# Reading a minibinder interface on an Acetobacter oxidoreductase

The target, an NAD(P)-dependent oxidoreductase from Acetobacter sp.: GRVGVMGLGSLGAYVAQKLADWGFVVSGWSRTPKKLEGIACHDGAEQFPAFVAENNILVCLLPETPLTRGLLTHDVFSALRRPSGLVNVARGPLVVEADLLRALEDGSLDGAVLDVFDHEPLPETSPLWQAPRTIITPHVASEASREARVAQVVATIAALERGENVALRYDPERGY

The starting minibinder, 64 residues long: MLRVKRFRIPNGTRWAAFEEEDDDGEEYDMAFLRLRDGEDSDEAVRAKWEEYYERVVEAERAAQ

Structure prediction before any mutation:
């Protein structure tokens, strides 16, 4: 499928290049112009919806800023090519959580892999634990090497493309 | 001040890009919302922004 990388800073550029090396059709989006060999780079507000519409899977690596909070809405998820997927390994507040839940429930988004949340650790009562076609991982990305983060992203894309449900459960009573 | 730009992308869908600016011209609170049939007036577009903003506030409240 087609993979769109949101955020083309040092980590995002590395992830995009490695995904392209592994044979994915990769494009990227950033607020300001960037150039990466072999990767279509989009920039700015007016190119964002078209960038979304060209891709099956969004990989979010944007920092949390006033301009990026709440960027990922039901409208954005619905605009992806089908089968669609979200991989969020950046920050929880980039996603409007109610919108993500609605998109997973109504089928507008076909799958998600979430490593980050608005409230961490993810509360036991969160409806995200029961969201369809959703893989929840422990918050491990913040301590991972760049190589480990790329491997995580590649593995999660592969799982989404296979429809594989690999849920990792946190037991808050055990503290992990 | 809320700025709104409307545009159509190549697949034919219509969108509004929203941006707020503070008194110093610093941009914040950016969003992209799909404009559907009947959502053409300035009032309808503003209402979409307000509904979105309420959802962002609700998400922040739930996170605390």
């Amino acid at each position: 499928g087609r993979v769109g990388v949101m955020g083309l800073g040092s980590l995002g550029a590395y992830v995009a290049q490695k995904l392209a090396d592994w044979g994915f059709v990769v494009s990227g989006w950033s607020r300001t112009p960037k150039k990466l060999e072999g990767i279509a780079c989009h920039d700015g507000a007016e190119q964002f919806p078209a960038f979304v519409a060209e891709n099956n899977i969004l990989v979010c690596l944007l920092p949390e800023t006033p301009l990026t909070r709440g960027l990922l809405t039901h409208d954005v998820f619905s605009a992806l090519r089908r089968p669609s997927g979200l991989v969020n390994v950046a920050r929880g507040p980039l996603v409007v959580e109610a919108d993500l839940l609605r998109a997973l429930e109504d089928g507008s988004l076909d799958g998600a892999v979430l490593d980050v949340f608005d409230h961490e650790p993810l509360p036991e009562t969160s409806p995200l634990w029961q969201a369809p076609r959703t893989i929840i991982t422990p918050h491990v990305a913040s301590e991972a090497s760049r190589e480990a983060r790329v491997a995580q992203v590649v593995a999660t894309i592969a799982a989404l493309e296979r429809g594989e449900n690999v849920a990792l459960r946190y037991d808050p009573e055990r503290g992990y | 001040m809320l700025r709104v730009k409307r545009f159509r992308i190549p697949n034919g869908t219509r969108w509004a890009a929203f941006e707020e600016e503070d008194d110093d011209g610093e941009e914040y609170d950016m969003a992209f919302l799909r404009l559907r049939d009947g959502e053409d007036s300035d009032e309808a577009v503003r209402a979409k922004w307000e509904e979105y903003y309420e959802r962002v506030v609700e998400a922040e409240r739930a996170a605390q």

The target site includes a largely nonpolar helical patch (Ala45, Phe48, Pro49, Ala50), a loop from Pro66 to Thr73, and the acids Glu46, Asp75 and Asp99. The binder meets it with three strands and a helix.

All structures and binding effects here are computed, not measured, and may be mistaken. Each mutant is compared with the template, the best design up to that point.

## 1. F32L

The F32L swap gives a predicted gain. On the binder's third strand, Phe32 lies against the target's Ala45, Phe48, Pro49 and Leu71, whereas leucine keeps only Ala45 and Phe48. Elsewhere, binder Tyr52 and Ala63 stop packing against target Gly70 and Asp118. Lost contacts do not explain a gain, though the smaller nonpolar side chain may sit more comfortably. This mutant becomes the template.

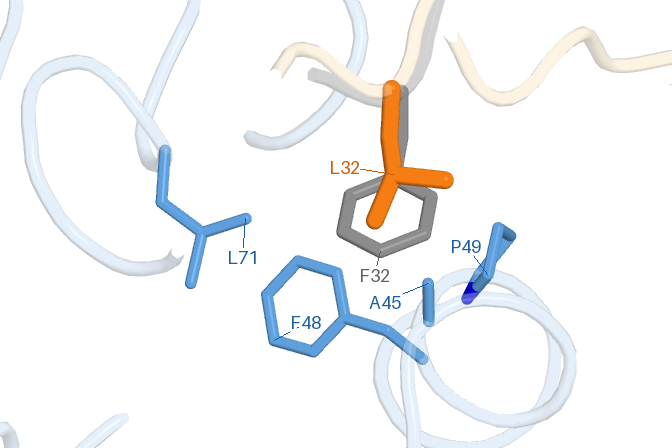
F32L beside target Ala45, Phe48, Pro49 and Leu71; in close-ups the old side chain is gray, the new one orange and target residues blue. Here and below, any dashes link polar atoms that lie close in one sampled model; some don't hold up in repeat predictions, and the text doesn't count them.

## 2. Y52P

Computed binding drops sharply with Y52P. From the binder's helix, Tyr52 hydrogen-bonds to the backbone of target Gly70 and rests on Thr73. The mutant cannot be placed reliably on the target. Proline has no hydrogen-bond donor and tends to break helices, and either could be responsible. Tyrosine stays.

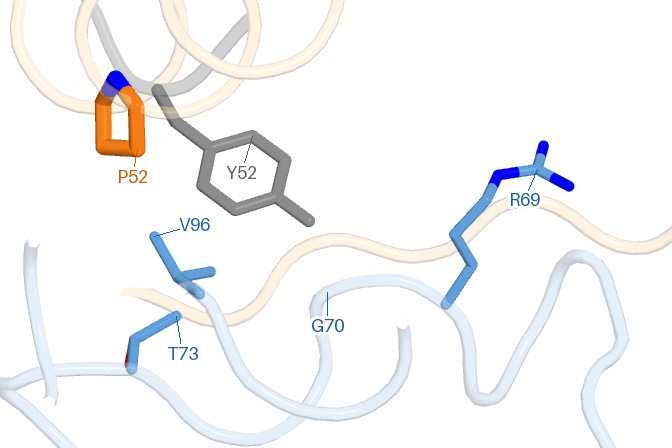
Y52P, laid onto the template's pose, with target Arg69, Gly70, Thr73 and Val96.

## 3. I9V

I9V brings a predicted loss. Ile9, on the binder's first strand, covers target Pro49 and Ala50, while the shorter valine reaches only Pro49. Binder Leu32 also shifts from target Ala45 to Pro49, and binder Tyr28 gains a backbone hydrogen bond to target Arg69. Thinner coverage of the nonpolar patch may be the cost, and the swap is dropped.

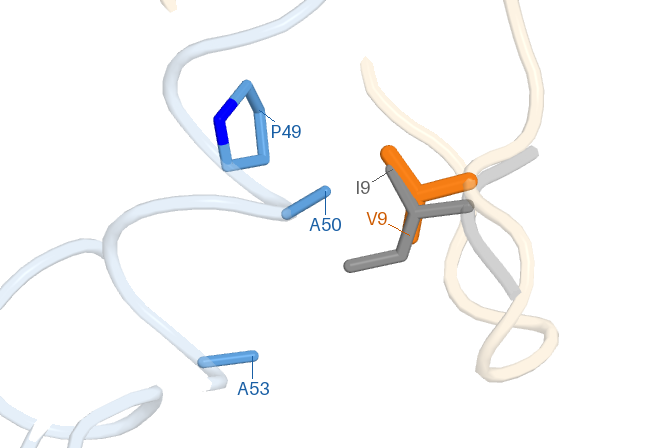
I9V beside target Pro49, Ala50 and Ala53.

## 4. I9V/R34N

The pair I9V/R34N produces a large predicted loss, and the model finds no convincing binding position. In the template, binder Arg34 on the third strand lies against target Asp75 and hydrogen-bonds to it through the backbone. Since I9V alone costs less, the short, neutral asparagine probably adds to the damage, although it is not tested by itself. Neither swap is kept.

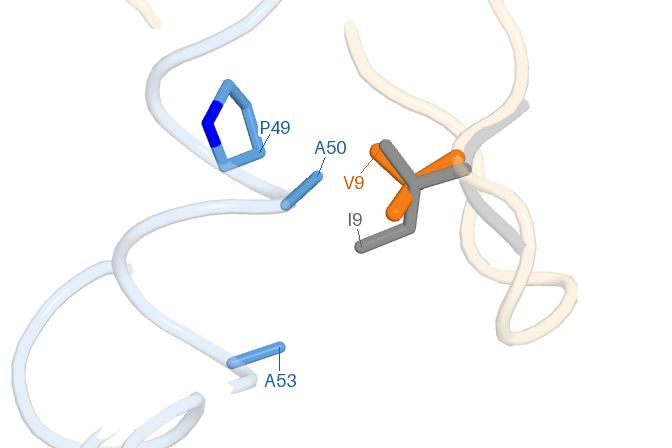
The I9V swap of this pair, with target Pro49, Ala50 and Ala53.

## 5. D29R

With D29R, computed binding goes up strongly. Asp29, on the binder's third strand, forms a salt bridge with target Arg69; the arginine gives that up and only grazes Pro66. These contacts do not account for the gain. One possibility is that extra positive charge suits a site with several acids. The mutant is the new template.

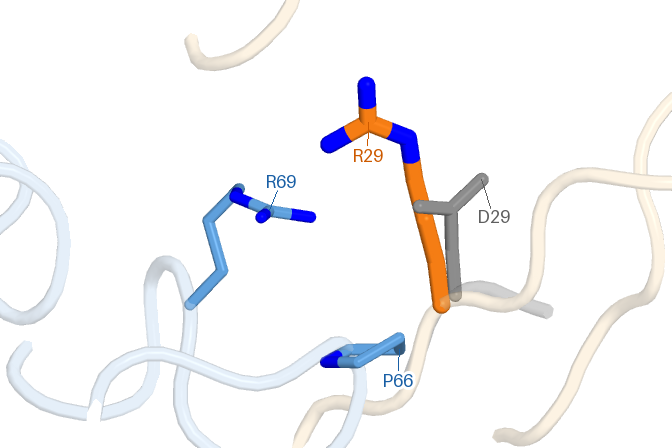
D29R near target Pro66 and Arg69.

## 6. I9L

A large predicted loss follows I9L. Leucine at binder position 9 touches target Pro49 and Ala50 just as isoleucine does, and binder Ala63 even gains a backbone hydrogen bond to target His119, so the contacts leave the loss unexplained. Isoleucine branches at its beta carbon, which favors strands and may give a better fit here. It is retained.

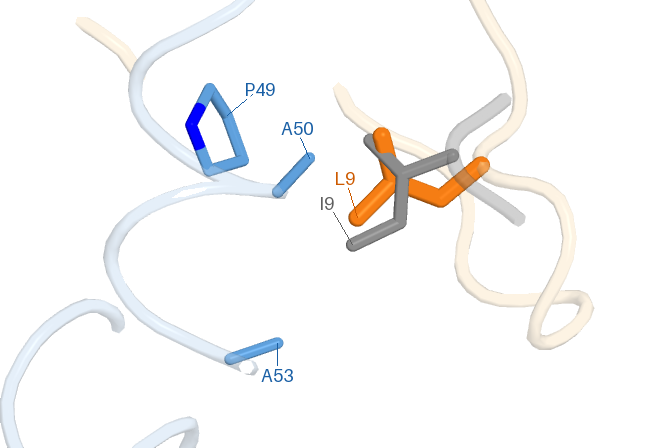
I9L beside target Pro49, Ala50 and Ala53.

## 7. K5L

K5L lowers computed binding. Lys5, on the binder's first strand, both lies along target Glu46 and forms a salt bridge with it. Leucine preserves the packing but has no charge, which suggests that the ion pair is the useful part. The template keeps lysine.

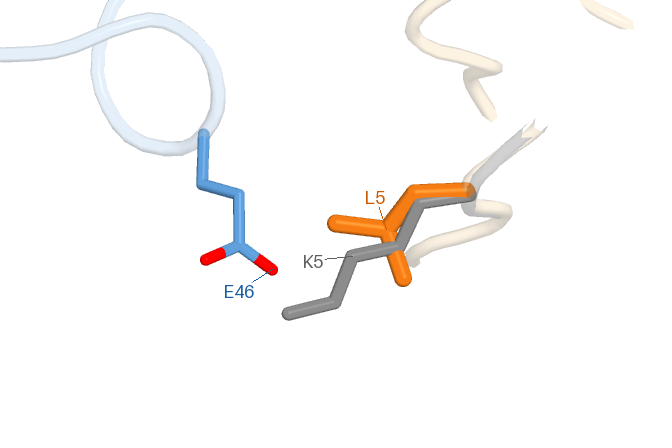
K5L next to target Glu46.

## 8. L33K

For L33K the predicted loss is large, with no dependable model of the complex. Leu33, on the binder's third strand, only brushes target Thr73 and Asp75, so direct contact explains little. Neighboring side chains in a strand point opposite ways, so this leucine may support the binder's own core, where a charge would be disruptive. The swap is discarded.

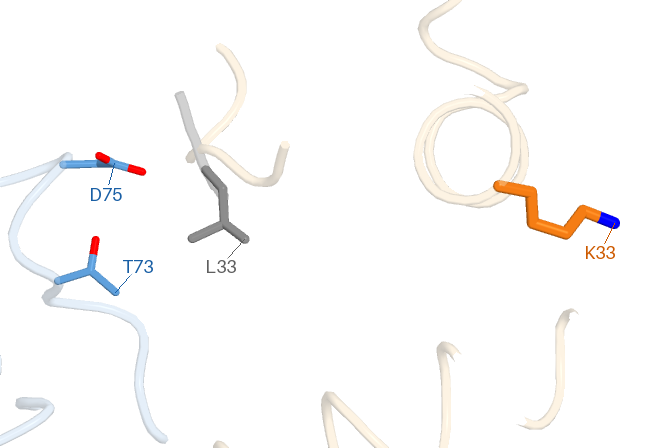
L33K, laid onto the template's pose, near target Thr73 and Asp75.

## 9. Y28E

Y28E leaves computed binding about level. Tyr28, on the binder's third strand, rests on target Pro66 and Leu67, which glutamate scarcely reaches. Meanwhile binder Leu32 picks up target Pro49, and binder Ala63 makes a backbone hydrogen bond to target His119. Either the ring contributes little or these changes offset its removal. The template is unchanged.

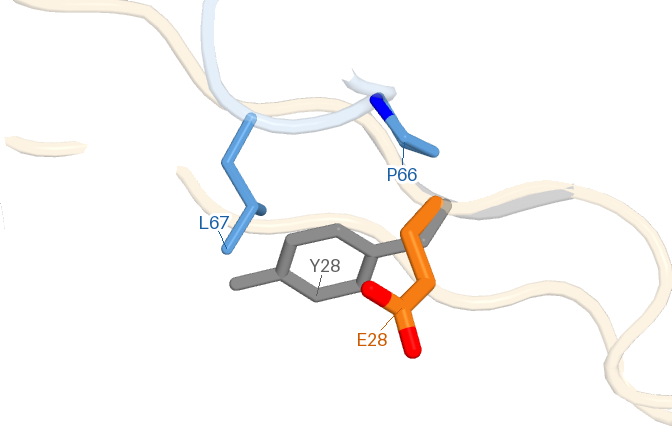
Y28E beside target Pro66 and Leu67.

## 10. A17N/E27V

Together, A17N/E27V yield a predicted gain. Neither original binder residue has a lasting contact with the target. Asn17, on the second strand, now just grazes target Ala45, while Val27, in a loop, settles against target Leu67. Binder Tyr28 loses its packing on target Pro66.

Replacing an acid with a nonpolar group beside a leucine is chemically sensible, but neither swap is tested alone, so the credit belongs to the pair. Both enter the template.

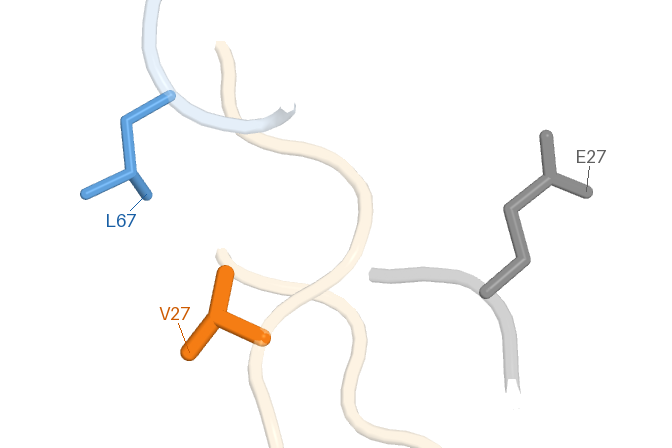
E27V with target Leu67, the old binder laid onto the new pose.

## 11. R36M

Computed binding goes down with R36M. From a binder loop, Arg36 forms a salt bridge with target Asp75. Methionine is also long and flexible, but it is uncharged and makes no persistent target contact. Positive charge seems to be what this position needs, and arginine remains.

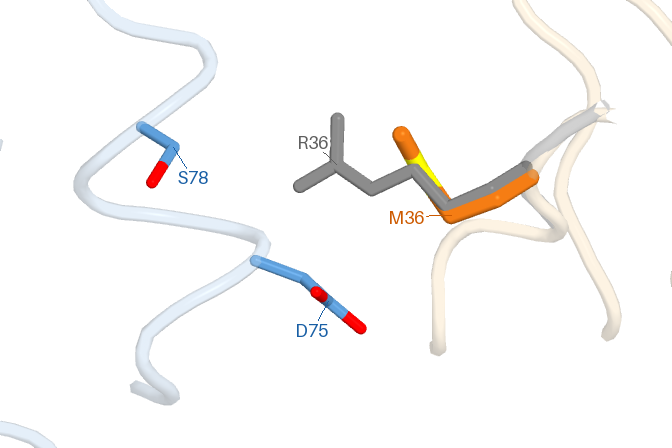
R36M near target Asp75 and Ser78.

## 12. Y52H

Y52H gives a predicted loss. Histidine on the binder's helix only skims target Gly70, Thr73 and Val96, losing tyrosine's hydrogen bond to the Gly70 backbone and its packing on Thr73. Although aromatic and able to donate a hydrogen bond, it is probably too short for the job. Tyr52 stays.

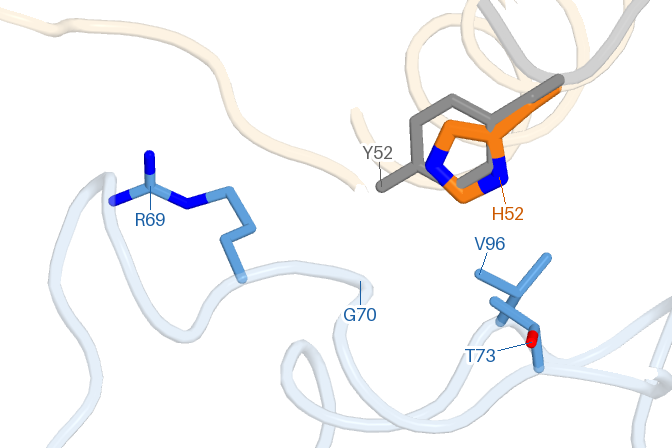
Y52H with target Arg69, Gly70, Thr73 and Val96.

## 13. W15V

W15V sends computed binding steeply down, and the mutant has no trustworthy placement. Trp15, on the binder's second strand, spans target Pro49, Asp75 and Ala79, linking two helical parts of the site. Valine is nonpolar too, but presumably far too small to replace that broad ring. The swap is not adopted.

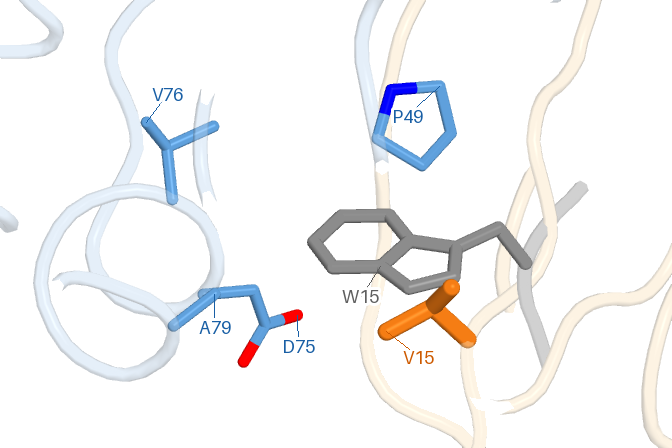
W15V among target Pro49, Asp75, Val76 and Ala79.

## 14. R55V

R55V makes essentially no predicted difference. Arg55, on the binder's helix, forms a salt bridge with target Asp99, whereas valine makes only glancing contact with Val96 and Ala98. This ion pair appears dispensable, perhaps because water competes well for both charges. With nothing gained, the template keeps arginine.

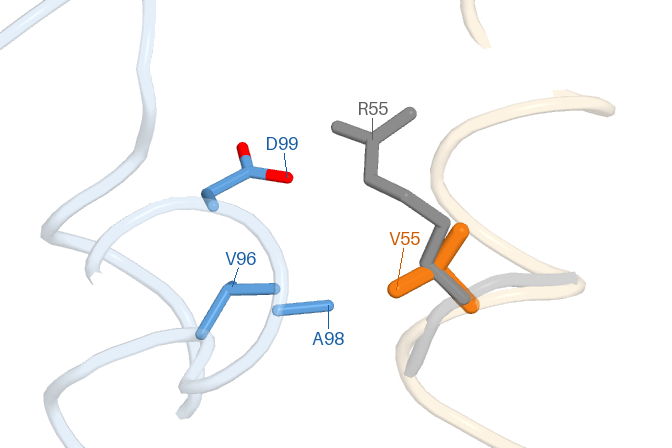
R55V near target Val96, Ala98 and Asp99.

## 15. L32K

The result of L32K is a large predicted loss. Lysine at binder position 32 keeps leucine's contacts with target Ala45 and Phe48 and adds Leu71, which binder Met30 now also touches. The likely problem is a charged amine stripped of water among nonpolar groups, a cost that neither phenylalanine nor leucine pays. Leu32 is retained.

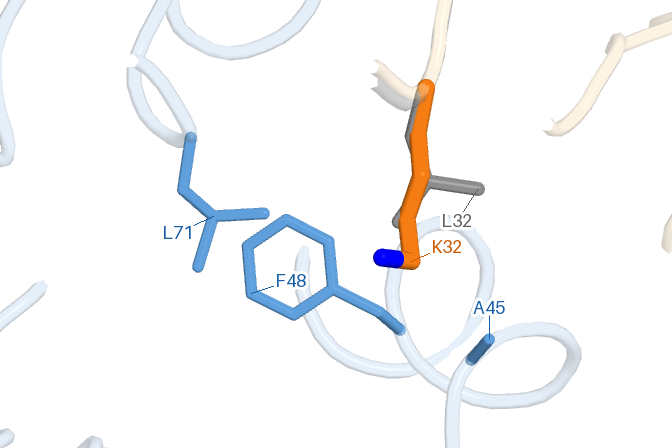
L32K among target Ala45, Phe48 and Leu71.

## 16. P10Q

Computed binding holds roughly steady with P10Q. Pro10, in a binder loop, hardly meets target Ala50, and glutamine makes no consistent contact. The position seems peripheral to the interface, and the template stands.

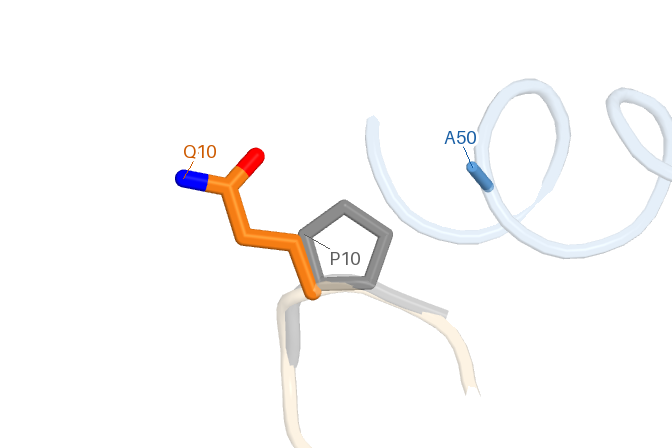
P10Q near target Ala50.

## 17. W15M/M30H

W15M/M30H causes a large predicted loss, leaving the binder's position on the target uncertain. The pair removes the Trp15 ring from target Pro49, Asp75 and Ala79, and puts a more polar residue where Met30, on the third strand, meets target Leu67. Losing tryptophan could be enough, judging by W15V, but the two effects cannot be separated. Both swaps are dropped.

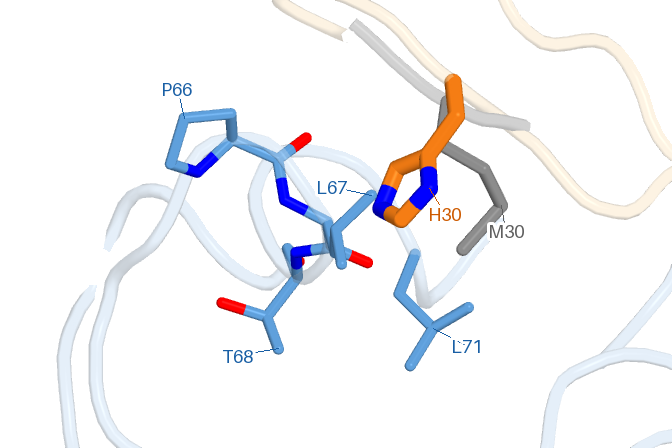
M30H, laid onto the template's pose, with target Pro66, Leu67, Thr68 and Leu71.

## 18. I9V

On the current template, I9V is about neutral for computed binding. This time binder Val9 reaches both target Pro49 and Ala50, as isoleucine does. That fits the idea that the loss in mutant 3 comes from leaving Ala50 uncovered, and it shows that a swap's effect can depend on its background. Ile9 stays.

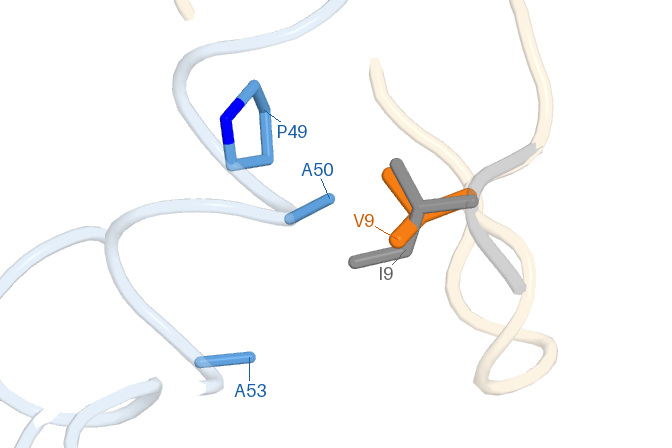
I9V in this template, beside target Pro49, Ala50 and Ala53.

## 19. R34K

R34K registers neither a clear predicted gain nor a loss. Lysine at binder position 34 reproduces arginine's backbone hydrogen bond and packing with target Asp75. Unlike the asparagine in mutant 4, it remains long and positive, which may be why it is tolerated. The template is left as it is.

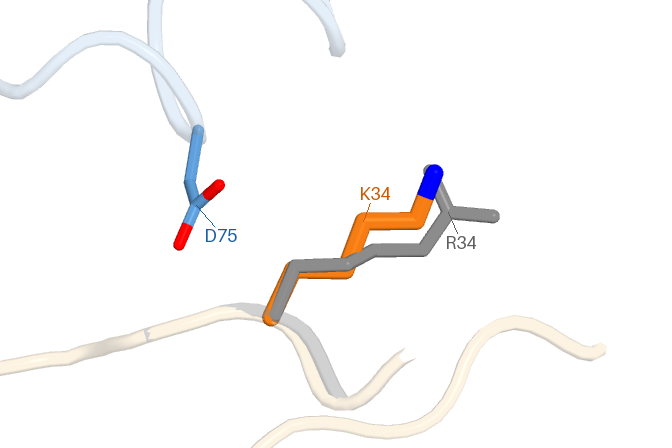
R34K next to target Asp75.

## What this target asks of a binder

The best design is mutant 10, which carries A17N/E27V/D29R/F32L and shows a large predicted gain over the start, with a confidently modelled interface.

Its sequence: MLRVKRFRIPNGTRWANFEEEDDDGEVYRMALLRLRDGEDSDEAVRAKWEEYYERVVEAERAAQ

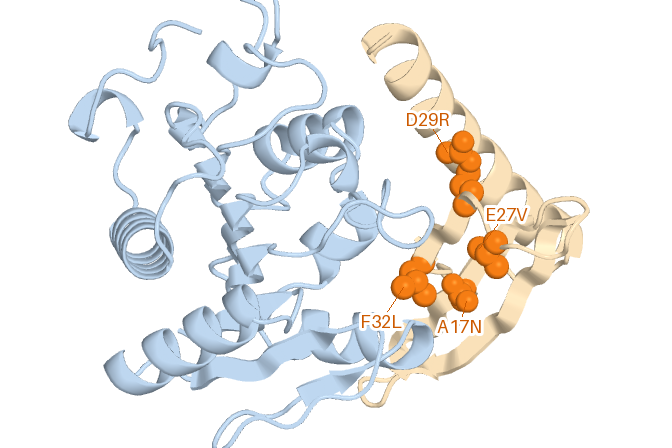
The final complex, with the target pale blue, the binder pale orange and side chains that differ from the start as orange spheres.

The predictions favor nonpolar cover for the target's helical patch. Binder Trp15 supplies a broad ring over target Pro49, Asp75 and Ala79, and binder Leu32 suits target Ala45 and Phe48 better than phenylalanine does. Binder position 9 prefers a beta-branched residue, most dependably isoleucine, on target Pro49 and Ala50. Binder Phe7 also covers target Pro49 but is untested.

Along the target's loop, the models favor binder Tyr52 reaching the Gly70 backbone. Binder Val27 and Met30 lie against target Leu67, though their individual contributions are unresolved.

Positive side chains are favored at binder position 5 for target Glu46, and at 36 and probably 34 for target Asp75. Arginine is also strongly preferred to aspartate at binder position 29, for reasons the contacts do not reveal. Binder positions 10, 28 and 55 tolerate the swaps tried.

The predictions argue against lysine at binder positions 32 or 33, leucine at 9, smaller replacements for Trp15 or Tyr52, and removing the charge at 5 or 36.